# A nanobody interface with a cyanovirin-N domain protein

The surface that this nanobody covers on its target, a cyanovirin-N domain-containing protein from Cyanophyceae, consists mainly of a helix and neighbouring loops. It mixes charged and polar side chains with a tryptophan and accessible backbone groups.

Target sequence: MGQAVTGASINVDRCSIRRASERSVNFTYYLGQMKINAQAHCWDNTWTSFHDGVTHSPRSTATQNMLNFVCDGNPGNTGANDTAFVFAPPSNVRTYPNGPILCTVRSRQTINLYGNQGNWFYTDVCGGMGMIHSSQIRF

Starting nanobody sequence: EVQLVESGGGLVQAGESLRLSCAASGSTSSIFKMGWYRQPPGKQREGVAAIMKRGTTYYAESVKGRFAISKANAKNTVYLQMNSLRPEDTAVYYCKVLAGLTAYWGQGTQVTVSS

Here is the predicted structure of the unmutated complex.
Amino acid sequence: MGQAVTGASINVDRCSIRRASERSVNFTYYLGQMKINAQAHCWDNTWTSFHDGVTHSPRSTATQNMLNFVCDGNPGNTGANDTAFVFAPPSNVRTYPNGPILCTVRSRQTINLYGNQGNWFYTDVCGGMGMIHSSQIRF
Amino acid sequence: EVQLVESGGGLVQAGESLRLSCAASGSTSSIFKMGWYRQPPGKQREGVAAIMKRGTTYYAESVKGRFAISKANAKNTVYLQMNSLRPEDTAVYYCKVLAGLTAYWGQGTQVTVSS
Repeated sequence: MGQAVTGASINVDRCSIRRASERSVNFTYYLGQMKINAQAHCWDNTWTSFHDGVTHSPRSTATQNMLNFVCDGNPGNTGANDTAFVFAPPSNVRTYPNGPILCTVRSRQTINLYGNQGNWFYTDVCGGMGMIHSSQIRF
Repeated sequence: EVQLVESGGGLVQAGESLRLSCAASGSTSSIFKMGWYRQPPGKQREGVAAIMKRGTTYYAESVKGRFAISKANAKNTVYLQMNSLRPEDTAVYYCKVLAGLTAYWGQGTQVTVSS
């Protein structure tokens, strides 16, 4: 994708790209060697890094190319067919692994999954993107 | 250096259709997103629809199912098909084009929907 304003290279993990909603796409990119999990907001032309919750606007050709790449694609994959069952509520959904609680799932229900980082799975059950530990779900 | 020419506005009755066109010229190779915004009387400009270089489309909730955005790549032209028009769709409609890090705006075309 080129270099960020700081001169660090930007590379998108093509296999990480998952459409999360009509206007949003989850993806992983590397800023130099730093791995960043993020959600693109394709209507607003911004993205939010999950590790700190900060929303960014592109200020370089590289970051605009990143957004264009993740937002302007046919999701030729199975899409959001990844699901799991919350089998023993209450189950906390957190903003990042072991982080603050975003919401608590209080009923047995099926939830959508949008990929994972280790044992932590991305889900939108709280109305926004959060993470749930694999011990709380069954596939 | 992108120039935009809009056309297709006018006065119509509620329930009728209009098609807006926006032709881009000049340094068009870096265009990655084309779309439409509107400014209703006495309100802020709001986004209506957008289409990206590869054809991915985005719509405001208020127009979804009634409006369709499309483009003709060979002509660098974006179209907005507006069906089932309502009086609340009355606005000045602006073409917007994103090229590189620069936004370009058309001059606007008036759409008036009478009840």

All structures and binding effects are computed rather than measured, and may be mistaken. Every mutation is in the binder, and each mutant is compared with its parent, the best design up to that point.

## CDR2 at the helix end and adjoining loops

Arg54Pro replaces a CDR2 arginine that rests against target Asp72 and hydrogen-bonds to it through the backbone. For this mutant, binding probably deteriorates sharply. No reliable pose emerges, but proline lacks an amide hydrogen and may remove that bond or distort the loop.

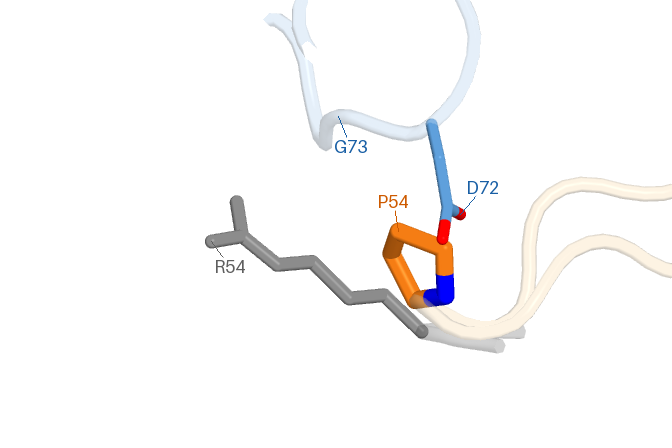
Arg54Pro is overlaid on the parent's pose near target Asp72 and Gly73, with the old side chain gray, the new one orange and target residues blue. In every panel, a dashed line is a polar contact in that particular model; some don't hold up in repeat predictions, and the text doesn't count them.

Tyr58Trp enlarges a ring that contacts target Glu22, Arg23, Cys42 and Trp43 and hydrogen-bonds to the Cys71 backbone. According to the prediction, the mutant binds worse than the parent. Its placement is uncertain, though the indole may be too bulky for this site.

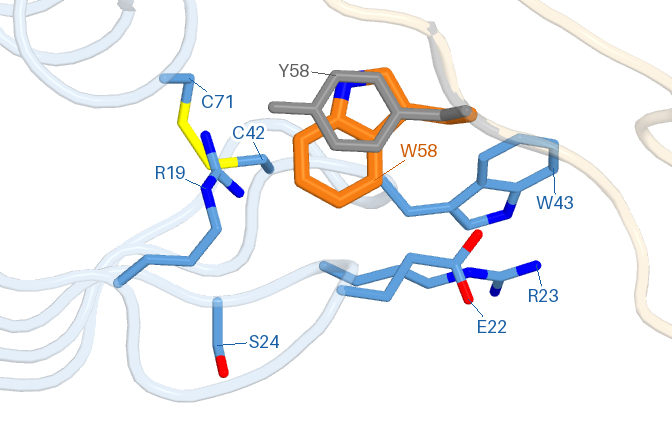
Tyr58Trp is overlaid on the parent's pose among target Glu22, Arg23, Cys42 and Trp43.

Met52Arg/Tyr58Trp combines that tryptophan with a change to the methionine lying against target Cys71 and Asp72. Judged against the parent, the pair confers greatly diminished predicted binding. The contacts are unresolved, but the loss exceeds that of Tyr58Trp alone, suggesting that arginine fills the methionine's place poorly.

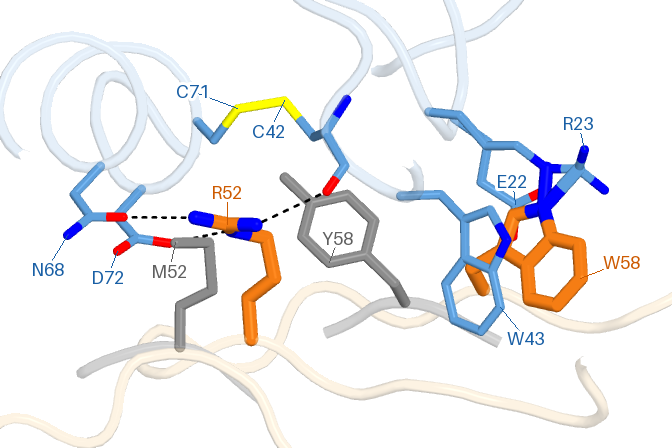
Met52Arg/Tyr58Trp appears with target Cys42, Trp43, Cys71 and Asp72.

## Contacts across the CDR loops

Phe32Glu/Tyr58Lys puts charges in place of the CDR1 ring on target Gln64 and Asn68 and the CDR2 ring beside target Trp43. The mutant behaves in the model as a severely compromised binder. It has no dependable pose, and lost aromatic packing at either site could be responsible.

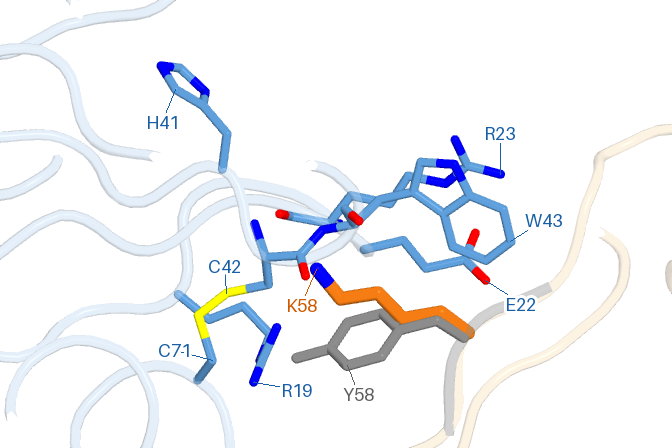
Tyr58Lys is superimposed on the parent's pose near target Glu22, Arg23 and Trp43.

Gly100Ala/Leu101Tyr alters CDR3, where the glycine grazes target Gln64 and the leucine meets target Ser60. With these mutations, binding would probably be compromised. The new contacts cannot be assigned, although either larger residue might crowd this edge of the site.

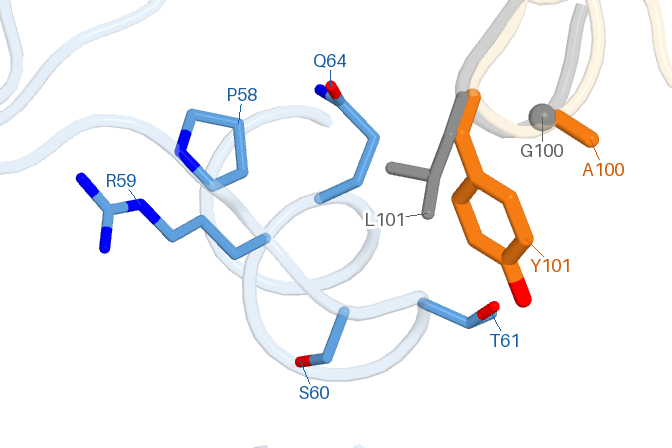
Gly100Ala/Leu101Tyr is overlaid on the parent's pose beside target Ser60 and Gln64.

Lys33Tyr/Met52Tyr replaces a CDR1 lysine that hydrogen-bonds to the target Cys42 backbone, along with the methionine on target Cys71 and Asp72. Binding probably deteriorates. Without a trustworthy pose, a lost lysine bond and crowding at position 52 are both plausible causes.

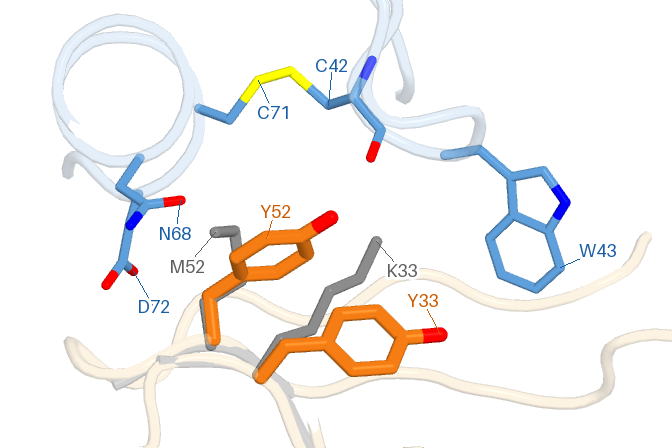
Lys33Tyr/Met52Tyr is laid onto the parent's pose near target Cys42, Cys71 and Asp72.

Tyr59Lys changes a CDR2 residue whose backbone hydrogen-bonds to target Arg23. The mutant is predicted to bind about as well as the parent, which stays in place. The bond persists, presumably because it does not require a particular side chain.

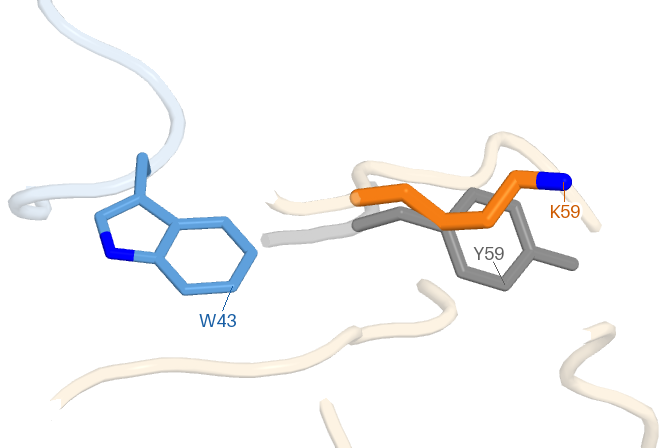
Tyr59Lys is shown with target Trp43.

Phe32Tyr/Thr56Pro adds a hydroxyl to the ring on target Gln64 and Asn68 and removes a CDR2 threonine that touches and hydrogen-bonds to target Asp72. Relative to the parent, the pair confers much weaker predicted binding. No pose is convincing. Proline may disrupt the bonding to Asp72, but its effect cannot be separated from the tyrosine's.

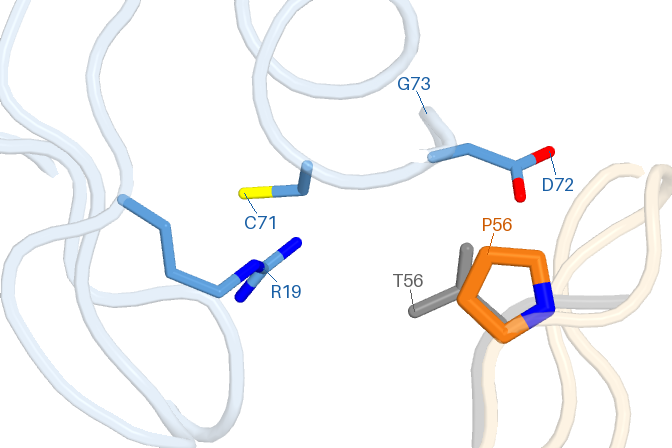
Thr56Pro is overlaid on the parent's pose beside target Cys71, Asp72 and Gly73.

Lys33Val/Arg54Ile places branched hydrophobic residues at positions that bond to the target's Cys42 backbone and Asp72, respectively. The mutant is modelled as a badly compromised binder. Its geometry is unsettled, but valine cannot form the lysine's bond, and losing positive charge near Asp72 may also matter.

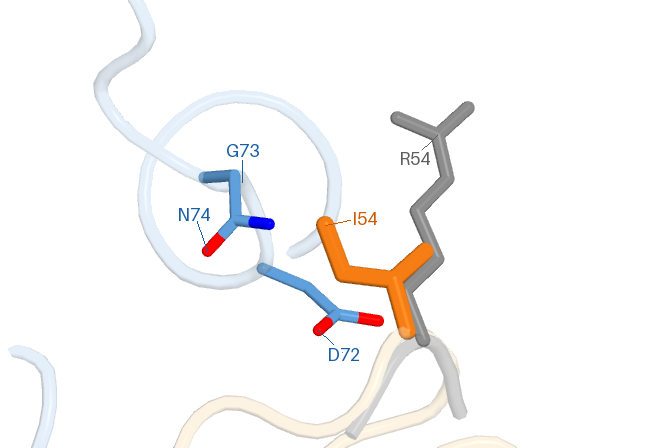
Arg54Ile is superimposed on the parent's pose near target Asp72, Gly73 and Asn74.

Phe32His/Tyr59Lys changes the ring on target Gln64 and Asn68 together with the residue whose backbone bonds to target Arg23. Binding probably improves, and this mutant becomes the parent. His32 keeps the packing and adds a hydrogen bond to target Asn68, Lys59 retains the backbone bond, and binder Leu101 gains contact with target Pro58 and Gln64. Because Tyr59Lys alone is neutral, the likely source is histidine, a compact polar ring suited to these amide side chains.

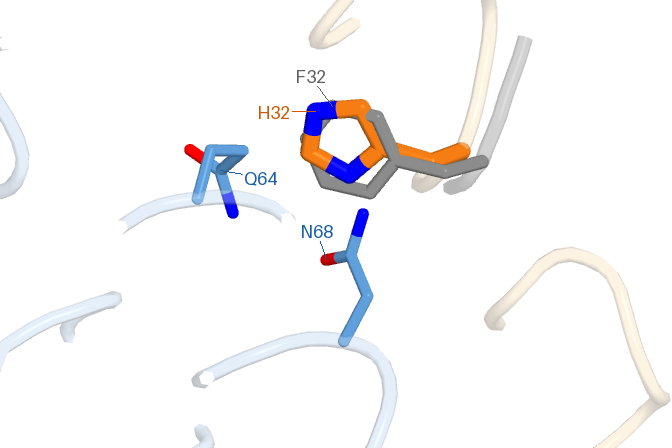
Phe32His appears with target Gln64 and Asn68.

## The surface around target Trp43

Thr57Arg/Tyr58Phe replaces a CDR2 threonine with no stable target contact and removes the hydroxyl from the tyrosine that bonds to the target Cys71 backbone. According to the prediction, the mutant binds better than the parent, and both mutations carry forward. Arg57 forms a salt bridge with target Asp82, Phe58 loses the bond but keeps the ring's packing, and binder Ala50 meets target Trp43. The charge pair may explain the gain, although neither mutation is tested alone.

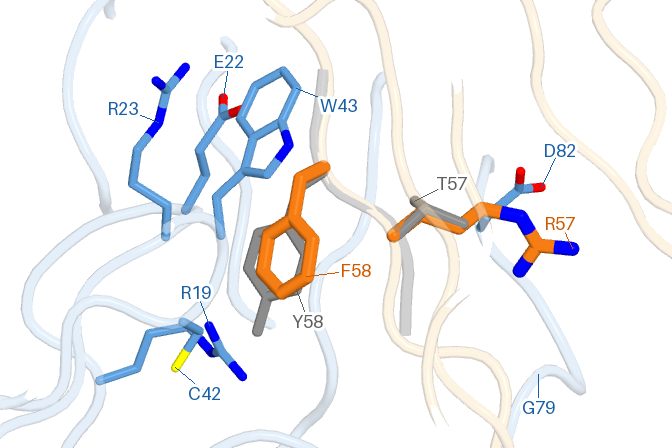
Thr57Arg/Tyr58Phe is shown near target Arg23, Trp43 and Asp82, with the earlier binder laid onto the new pose.

Leu98Glu introduces an acid at a CDR3 position resting on target Asn45. Judged against the parent, it confers improved predicted binding and is retained. Glu98 only brushes target Trp43 and Asn45, so its contacts do not explain the result.

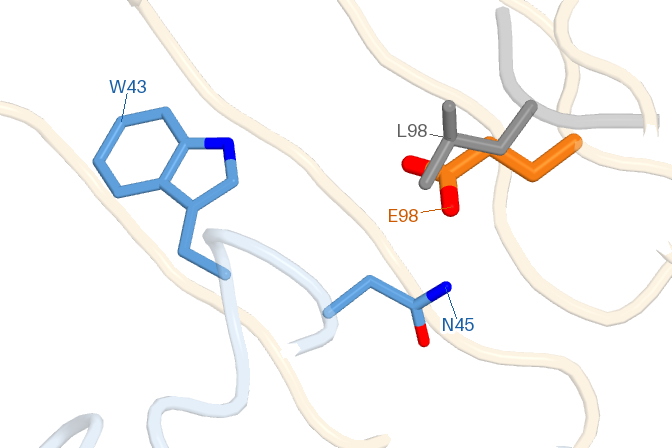
Leu98Glu appears beside target Trp43 and Asn45.

Phe58Arg exchanges the ring lying against target Glu22, Arg23, Cys42 and Trp43 for a flexible cation. The mutant behaves computationally as a severely compromised binder. Arg58 bonds to the backbones of target Glu22 and Cys71, and binder Thr56 to that of target Gly73. However, packing against Glu22 and Arg23 disappears, as does the bond from binder Lys59 to Arg23. New hydrogen bonds apparently cannot replace the ring's fit.

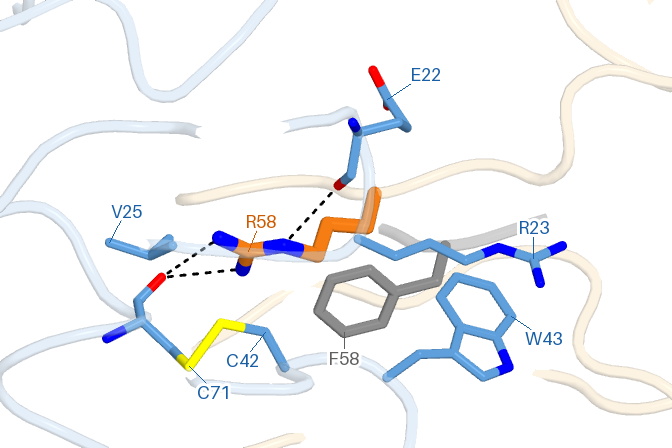
Phe58Arg is shown among target Glu22, Arg23, Cys42, Trp43 and Cys71.

## The CDR1 and CDR2 face

Lys33Arg/Thr56Ser alters the lysine now bonded to the backbones of target Cys42 and Trp43, and the threonine on target Asp72. With these mutations, binding would probably be compromised. Both positions keep their bonds, and Ser56 adds others to target Asn77 and the Cys71 backbone. Binder Lys64 gains a salt bridge with target Asp124, but binder Ala50 leaves target Trp43 and binder Glu61 approaches target Glu22. Lost packing and charge repulsion may outweigh the additions.

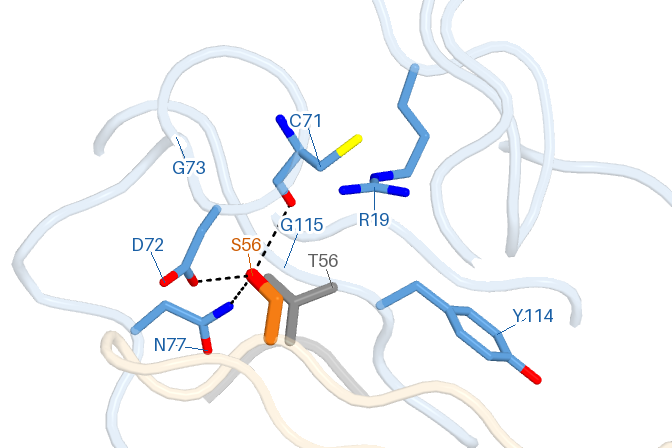
Thr56Ser appears with target Cys71, Asp72 and Asn77.

His32Trp enlarges the ring that lies on target Gln64 and hydrogen-bonds to target Asn68. Binding probably deteriorates. Tryptophan touches both and reaches target Asn45, but the bond is lost and binder Leu101 leaves target Pro58 and Arg59. A polar match seems more useful here than extra surface.

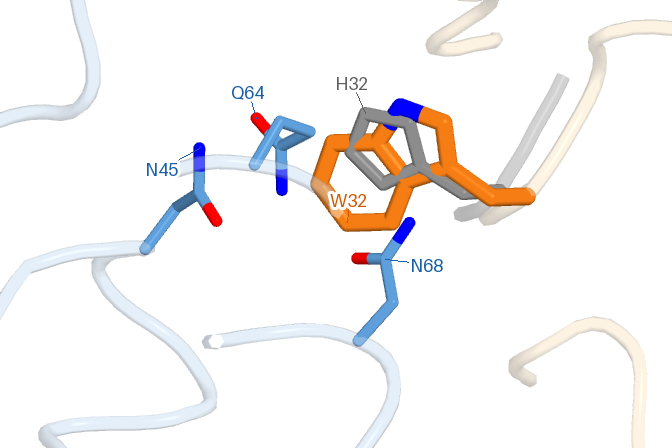
His32Trp is shown with target Asn45, Gln64 and Asn68.

Lys33Phe removes the amine that bonds to the backbones of target Cys42 and Trp43. The mutant is predicted to bind far worse than the parent. Phe33 scarcely reaches either residue. Although binder Tyr37 gains packing and a hydrogen bond with target Trp43, binder Lys59 loses its bond to target Arg23, binder Leu101 leaves target Arg59, and binder Glu61 nears the like-charged target Glu22. The site apparently needs a long hydrogen-bond donor.

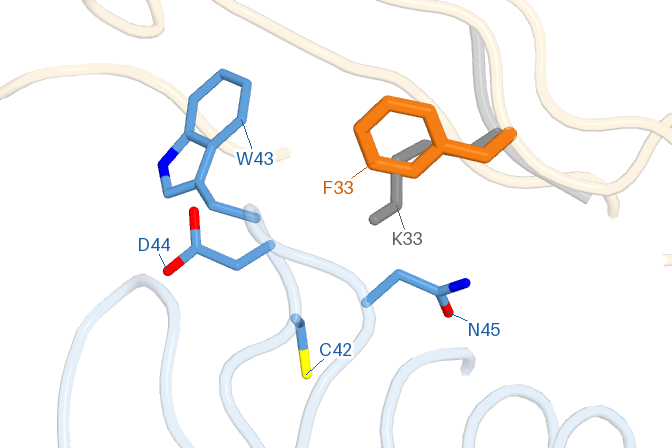
Lys33Phe appears beside target Cys42, Trp43, Asp44 and Asn45.

Arg57Ile/Phe58Leu replaces the arginine, which now touches target Asp82 and bonds to the Ala80 backbone, and the ring on target Glu22, Arg23, Cys42 and Trp43. Against the parent, the pair confers greatly diminished predicted binding. The pose shifts, leaving Ile57 on target Gly79 and Leu58 on only target Cys42 and Trp43. Both the lost polar contact and the reduced packing may contribute.

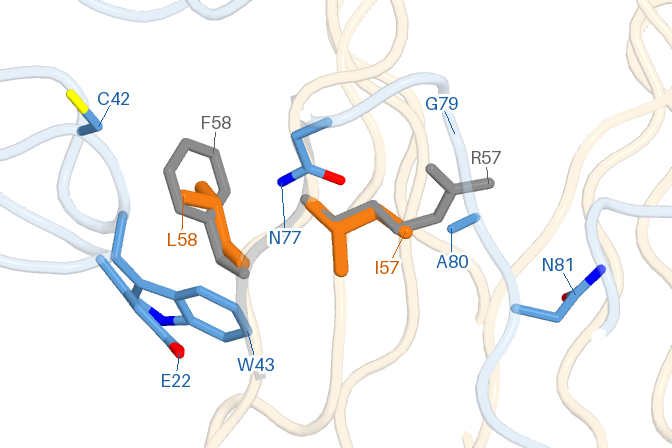
Arg57Ile/Phe58Leu is shown near target Cys42, Trp43, Gly79 and Ala80, with the parent laid onto the new pose.

## The interface as a whole

The best design carries Phe32His/Thr57Arg/Tyr58Phe/Tyr59Lys/Leu98Glu. It is predicted to bind far better than the starting nanobody, and its interface is modelled with confidence.

Final nanobody sequence: EVQLVESGGGLVQAGESLRLSCAASGSTSSIHKMGWYRQPPGKQREGVAAIMKRGTRFKAESVKGRFAISKANAKNTVYLQMNSLRPEDTAVYYCKVEAGLTAYWGQGTQVTVSS

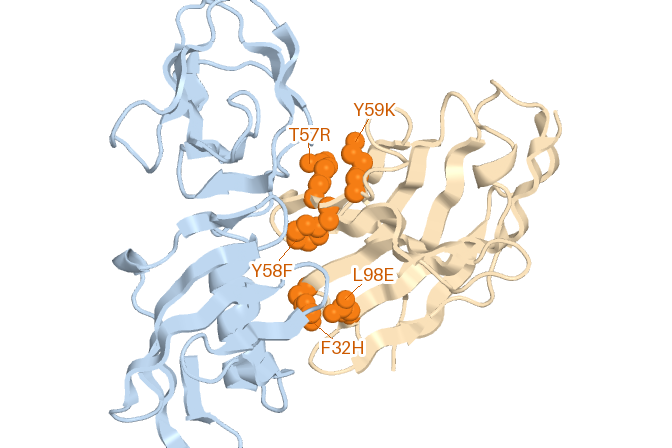
The final complex shows the target in pale blue and the binder in pale orange, with side chains that differ from the start as orange spheres.

The predictions favor a binder whose CDR2 holds target Asp72 through the backbone of residues 53, 54 and 56, supported by the Met52 and Thr56 side chains. They favor a six-membered aromatic ring at position 58, against target Glu22, Arg23, Cys42 and Trp43, and accommodate basic residues at 57 and 59 facing target Asp82. In CDR1, they prefer histidine at 32 for target Asn68 and lysine at 33 for the backbone of target Cys42 and Trp43. In CDR3, Leu101 covers the target's Pro58 to Ser60 loop, and glutamate is preferred to leucine at 98 for unclear reasons.

The predictions disfavor proline in the segment that holds Asp72, tryptophan at 32 or 58, a flexible cation at 58 and a hydrophobic residue at 33. Extra hydrogen bonds are not expected to help when they cost existing packing.